The starting design was a helical minibinder of 91 residues, seated against the strands and loops of a ubiquitin-like domain-containing protein from Gemmatimonadota. All structures and binding outcomes here were computed, not measured.

Target: MTAPTMPVRVMVSDAWDEVRFDVPPTTTLAEVKWRALAVTRVSGDPGGFVVKFRGAELADEALTLADAGVVPNGALIVLARRRRPVR

Starting design: SLTRESVRAIRRIERLIRRGELTRRQLRRYLRLFKRIAKEAEEDSDIIPADIEDGMMETVFYIMSALESGDYQELAAVLESYRKKFERALQ

Backbone model:
């Protein structure tokens, strides 16, 4: 038996690249963000990047994929925080 | 406007997916369209709200992801969220 995992896809906008992970649903958004930035070699403090799913920022990055509602094969976007204020 | 153009394009993509008629060739044409929209929105950033500009760029990434995965049902779900955001901005 293998441990249950789910596929996730993470688009890292600064790298214009998508990475794929097979991870347990208990994996946190923070870990997924860190791993995606590391694999694509995007430098910078992870706190300078946000995670989005289906057009909404997942601000509580301590949530697991399951608790955040990310489905198997779900597509996340990791992008730098917008420098211009939202008006 | 770029926002209205985005909404119309998404509605067409959603219709094609519902009918099972969306082809990879069509989706690549929509990718080019949204890349142009995102570039124009960046150039007009003083006019377009930042969250709407971000949404246009994010749409490019989801179309790219769908071209790689072939998962058009996930694409439709994601595009619905962006279409609703854009529609609210047009009110």
């Amino acid at each position: 038996m293998t441990a249950p995992t789910m596929p996730v896809r993470v688009m890292v906008s600064d790298a214009w690249d998508e990475v794929r992970f097979d991870v347990p649903p208990t994996t946190t958004l923070a870990e997924v963000k860190w791993r995606a930035l590391a694999v694509t070699r995007v430098s910078g403090d992870p706190g300078g990047f946000v995670v989005k799913f289906r057009g909404a920022e997942l601000a509580d990055e301590a949530l697991t994929l399951a608790d955040a509602g990310v489905v198997p094969n779900g597509a996340l976007i990791v992008l730098a925080r917008r420098r211009r204020p939202v008006r | 406007s770029l926002t209205r153009e985005s909404v119309r394009a998404i509605r067409r993509i959603e219709r094609l997916i519902r009918r099972g008629e969306l082809t990879r060739r069509q989706l690549r044409r929509y990718l080019r369209l949204f890349k142009r929209i995102a570039k124009e929105a960046e150039e007009d950033s003083d006019i377009i709200p930042a969250d709407i500009e971000d949404g246009m760029m994010e749409t490019v990434f989801y179309i790219m992801s769908a071209l790689e995965s072939g998962d058009y049902q996930e694409l439709a779900a994601v595009l619905e969220s962006y279409r609703k955001k854009f529609e609210r901005a047009l009110q």

The binder's third helix supplied most of the contacts. Its Val60, Phe61 and Met64 gathered around target Trp16, Glu58 paired with target Lys52, and Tyr62 lay against target Ala75 and Ile77. The fourth helix met the target loop bearing Arg54 and Gly55. Each trial altered the incumbent, the best design up to that point.

## Trial 1: Met57 and Ala77

The binder replacements were Met57 to Leu and Ala77 to Leu. The old residues had only grazed target Leu79 and Arg54, respectively. The variant ranked better and became the incumbent. Leu57 brushed target Trp16, Leu77 made no lasting contact, and binder Glu53 lost its salt bridge to target Arg84, so the contacts did not explain the gain.

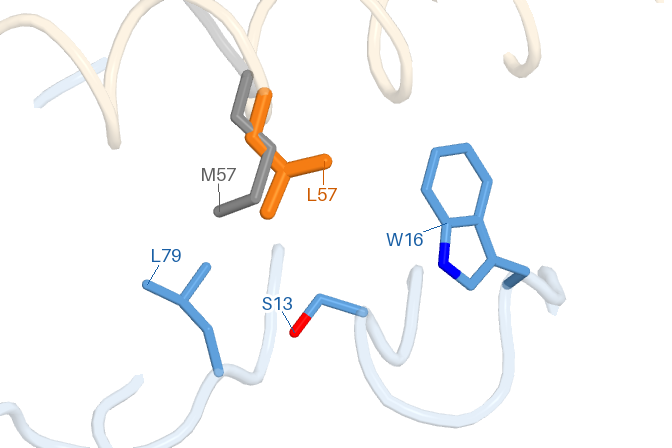
Met57 to Leu, with the old side chain gray, the new one orange, and target Ser13, Trp16 and Leu79 blue. These views use one predicted model apiece and draw its polar contacts as dashes; only those that persist from model to model count as bonds in the text.

## Trial 2: Phe61

Changing Phe61 to Val removed a ring that rested on target Met11, Ser13 and Trp16. The modelled interface deteriorated, and Phe61 stayed. Valine reached only target Met11 and Ile77, probably being too small to cover the patch.

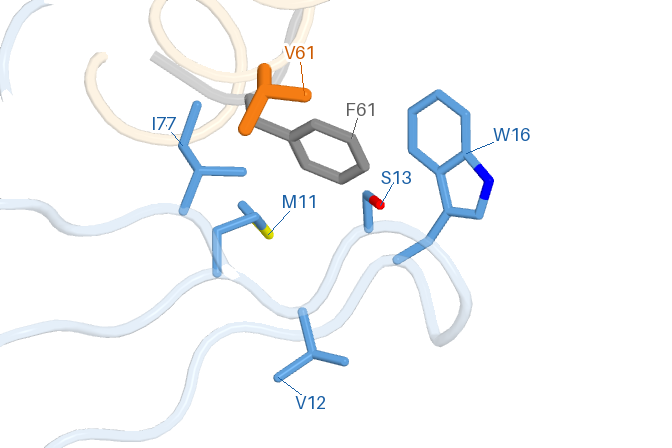
Phe61 to Val, with target Met11, Ser13, Trp16 and Ile77.

## Trial 3: Glu74

In the fourth helix, Glu74 to Val replaced the salt-bridge partner of target Arg54. This variant ranked worse and was dropped. Valine scarcely met the arginine, and the missing charge pair was the likely cost.

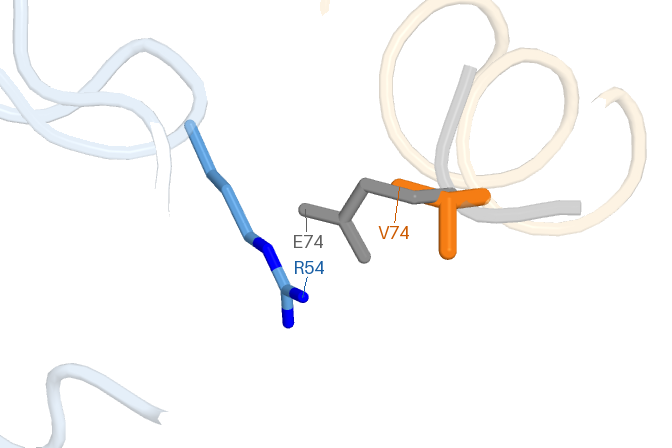
Glu74 to Val, beside target Arg54.

## Trial 4: Glu58 and Ser69

Glu58 to Gln came with Ser69 to Tyr, both in the third helix. Glu58 had lain against target Ile77 while pairing with target Lys52, and Ser69 had brushed target Arg9. The variant ranked far worse and was discarded. It could not be placed reliably on the target. The lost charge, the added bulk or both may have been responsible.

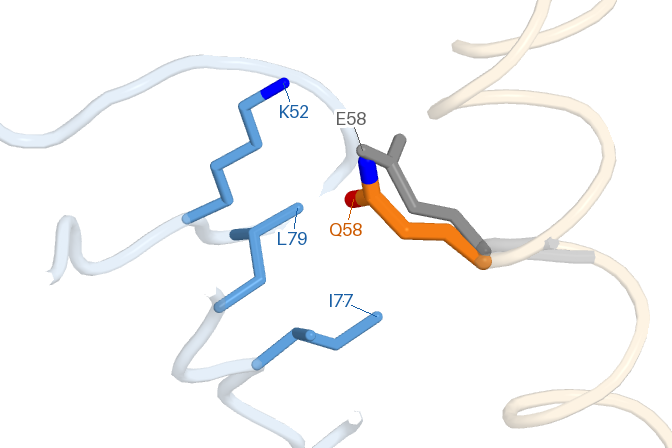
Glu58 to Gln, with target Lys52, Ile77 and Leu79.

## Trial 5: Glu58 and Glu68

Glu58 to Leu changed the same partner of target Lys52, while Glu68 to Tyr changed a third-helix residue at the edge of target Glu18. The modelled interaction got weaker, and neither was kept. Leucine lay against target Lys52, Ile77 and Leu79, and tyrosine only skimmed Glu18. Nonpolar packing seemed a poor substitute for the salt bridge, although the two replacements were not separated.

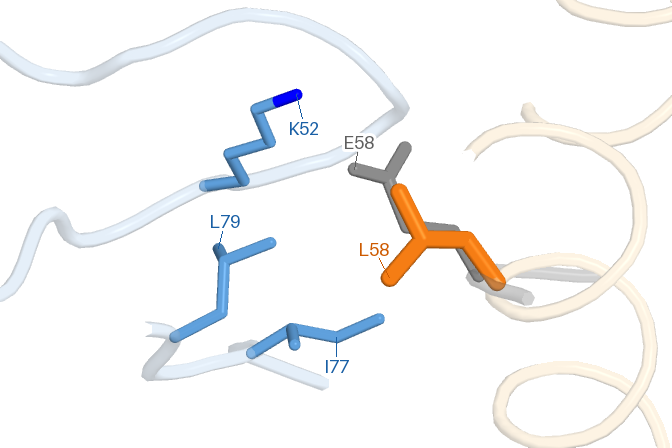
Glu58 to Leu, with target Lys52, Ile77 and Leu79.

## Trial 6: Tyr82

Tyr82 to Ile took away a fourth-helix ring that covered target Gly55. The result ranked worse, leaving the incumbent in place. Isoleucine found no regular partner. Despite some new packing elsewhere, binder Tyr62 lost its hold on target Ala75, as did Met64 on target Trp16, suggesting a shift in how the binder sat.

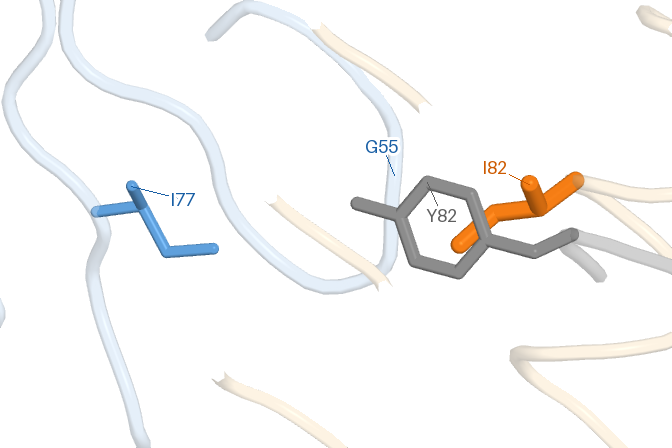
Tyr82 to Ile, with target Gly55 and Ile77.

## Trial 7: Glu68

Glu68 to Asn altered the acidic side chain that lightly touched target Glu18. The modelled interface improved, and Asn68 was carried forward. It formed a hydrogen bond to Glu18, plausibly turning a repulsion between two acids into a favorable polar contact.

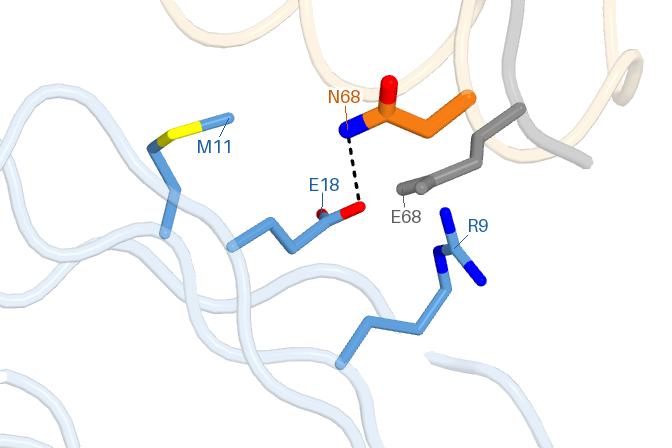
Glu68 to Asn, with target Arg9, Met11 and Glu18.

## Trial 8: Phe61 and Glu74

Phe61 to Leu and Glu74 to Lys changed both the ring beside target Trp16 and the partner of target Arg54. The pair ranked far worse and was set aside. Leucine kept the ring's contacts and added target Ile77, whereas lysine held no contact. Charge reversal near Arg54 was a likely cause, though losing the ring may have contributed.

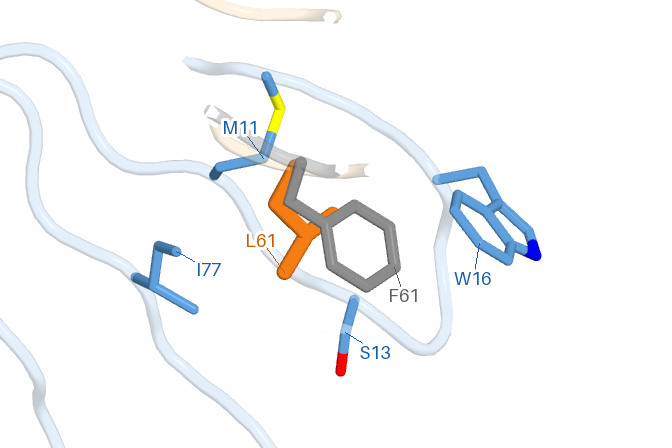
Phe61 to Leu, with target Met11, Ser13, Trp16 and Ile77.

## Trial 9: Phe61

Phe61 to Gln put an amide where the ring had met target Met11, Ser13 and Trp16. The modelled interaction weakened, so phenylalanine remained. Glutamine touched the same residues and hydrogen-bonded to the side chain and backbone of Ser13, but binder Lys35 parted from target Trp16, and Glu53 from target Arg82. The new bonds probably did not repay the loss of aromatic packing and the cost of removing water from an amide.

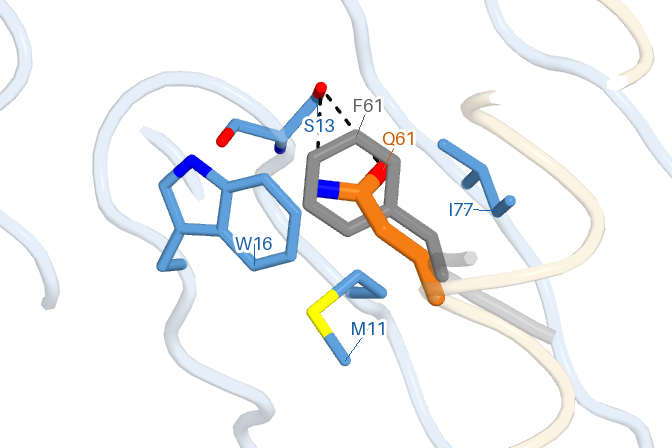
Phe61 to Gln, with target Met11, Ser13, Trp16 and Ile77.

## Trial 10: Lys35 and Tyr82

Lys35 to Leu, in the second helix, accompanied Tyr82 to Thr. The old residues had rested on target Trp16 and Gly55, respectively. The ranking was essentially unchanged, and the incumbent stood. Leucine still met Trp16, threonine lost Gly55, and binder Tyr62 gave up contacts with target Arg54 and Ala75. Either threonine was tolerated or leucine offset its cost.

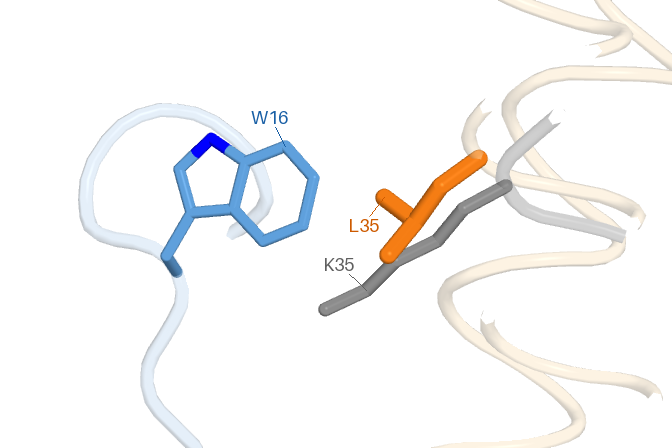
Lys35 to Leu, beside target Trp16.

## Trial 11: Ala50 and Ser65

The third helix received Ala50 to Glu and Ser65 to Arg. Alanine had grazed target Arg82, and serine had hydrogen-bonded to target Glu18. The modelled interface deteriorated sharply, and both were dropped. Glu50 leaned on target Arg82, while Arg65 reached target Met11, Asn73 and Ala75 but came close to the like charge of target Arg9. That repulsion may have contributed, along with the loss of the bridge from Glu74 to target Arg54.

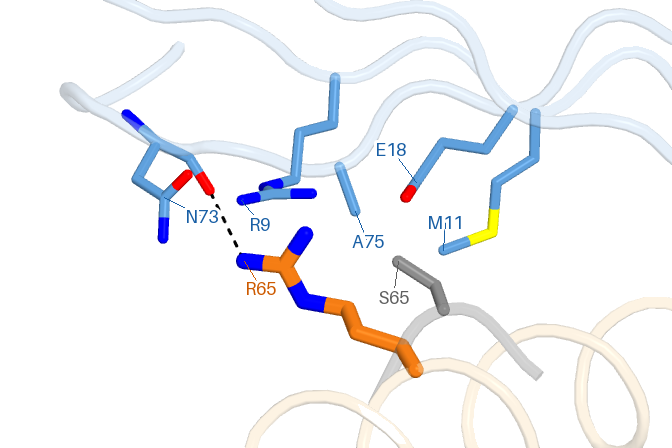
Ser65 to Arg, with target Arg9, Met11, Glu18, Asn73 and Ala75.

## Trial 12: Ala50 and Glu74

Ala50 to Asp, at the fringe of target Arg82, was combined with Glu74 to Val, at the bridge to target Arg54. The variant ranked far worse and was not retained. Aspartate formed a salt bridge with Arg82, but valine hardly reached Arg54. The new charge pair apparently could not stand in for the old one.

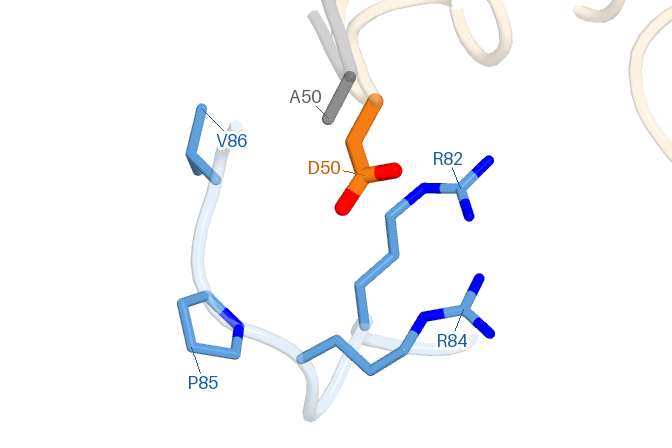
Ala50 to Asp, with target Arg82, Arg84, Pro85 and Val86.

## Trial 13: Glu58

Glu58 to Phe exchanged the partner of target Lys52 for an aromatic ring. The modelled interaction became much weaker, and Glu58 stayed. No dependable binding arrangement emerged. As with glutamine and leucine here, the missing negative charge was a likely factor, perhaps compounded by bulk.

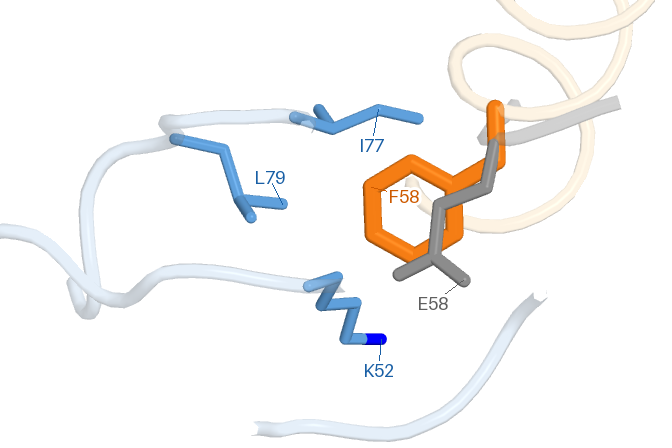
Glu58 to Phe, with target Lys52, Ile77 and Leu79.

## Trial 14: Met64

Met64 to Glu changed a side chain that lay across target Met11 and Trp16. It ranked far worse and was discarded. Glutamate kept only a glancing contact with Trp16, presumably because a charged group favored water over this nonpolar surface.

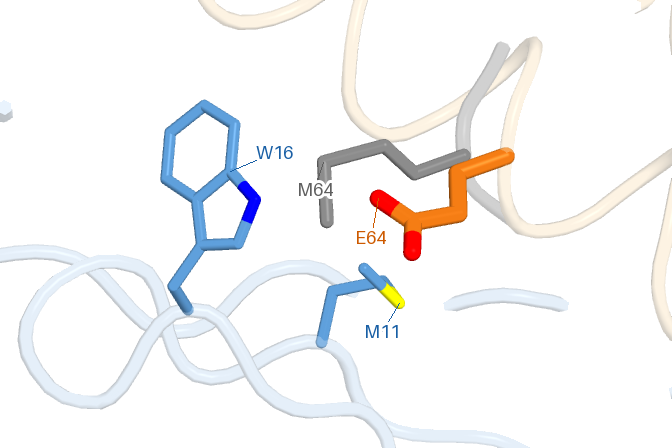
Met64 to Glu, with target Met11 and Trp16.

## Trial 15: Ala76

Ala76 to Leu enlarged a fourth-helix residue that had no persistent target contact. The ranking hardly moved, and the incumbent was kept. Binder Asp54 gained a salt bridge to target Arg84, but leucine itself stayed clear of the target, which probably explained the neutral result.

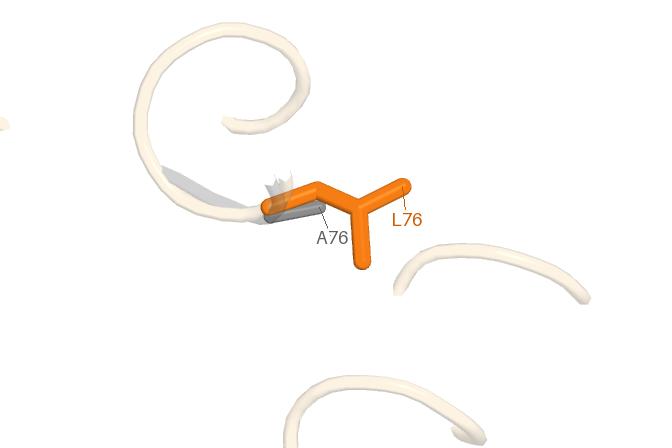
Ala76 to Leu, with no target residue near enough to be drawn.

## Trial 16: Ser65 and Val78

Ser65 to Met was paired with Val78 to Ala. Serine had hydrogen-bonded to target Glu18, and valine, in the fourth helix, had pressed against target Arg54. The modelled interaction became much stronger, giving a new incumbent. Methionine lay across target Met11, Glu18 and Ala75, and alanine still met Arg54. Binder Leu57, Phe61 and Tyr62 gained packing against target Trp16, Ile77 and Arg54, respectively, although Glu53 lost its bridge to target Arg82. Methionine may have filled a gap while alanine allowed closer seating, but neither was tested alone.

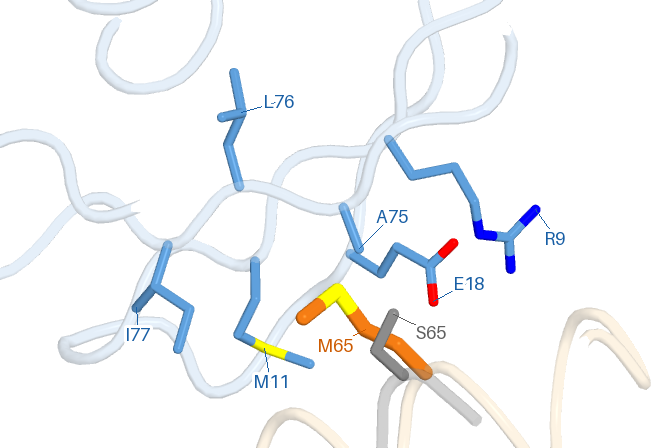
Ser65 to Met, with target Arg9, Met11, Glu18, Ala75 and Ile77.

## Trial 17: Ala50

Ala50 to Pro changed a residue that by then had no regular contact with the target. The variant ranked about level and was not adopted. Proline just brushed target Arg83, and was perhaps tolerated because it lay near the start of its helix.

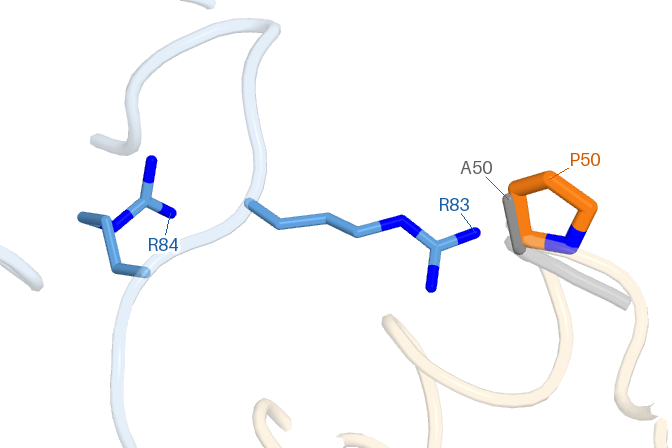
Ala50 to Pro, with target Arg83 and Arg84.

## The final design

The design from trial 16 was the best overall, ranking far better than the start, with a confidently predicted interface. It carried Met57 to Leu, Ser65 to Met, Glu68 to Asn, Ala77 to Leu and Val78 to Ala.

Final design: SLTRESVRAIRRIERLIRRGELTRRQLRRYLRLFKRIAKEAEEDSDIIPADIEDGMLETVFYIMMALNSGDYQELALALESYRKKFERALQ

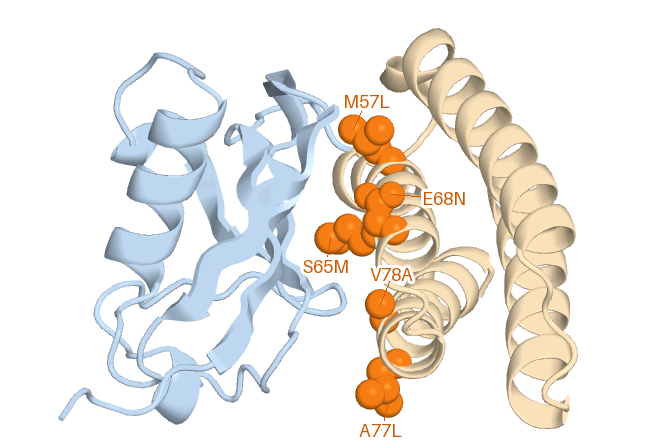
The final complex, with the target pale blue, the binder pale orange and the side chains that differ from the start as orange spheres.

The predictions favored a nonpolar binder face over target Met11 and Trp16, with an aromatic ring at position 61, methionine at 64, and methionine at 65 together with alanine at 78. Around it they favored acids at 58 and 74, paired with target Lys52 and Arg54, and a neutral hydrogen-bonding group at 68, facing target Glu18. Binder Tyr62 and Tyr82 combined packing with hydrogen bonds to the target backbone, though the first was never varied and the evidence on the second was mixed. The predictions argued against shrinking Phe61, placing polar groups at 61 or 64, removing either acid and, less certainly, bringing positive charge near target Arg9 or Arg54.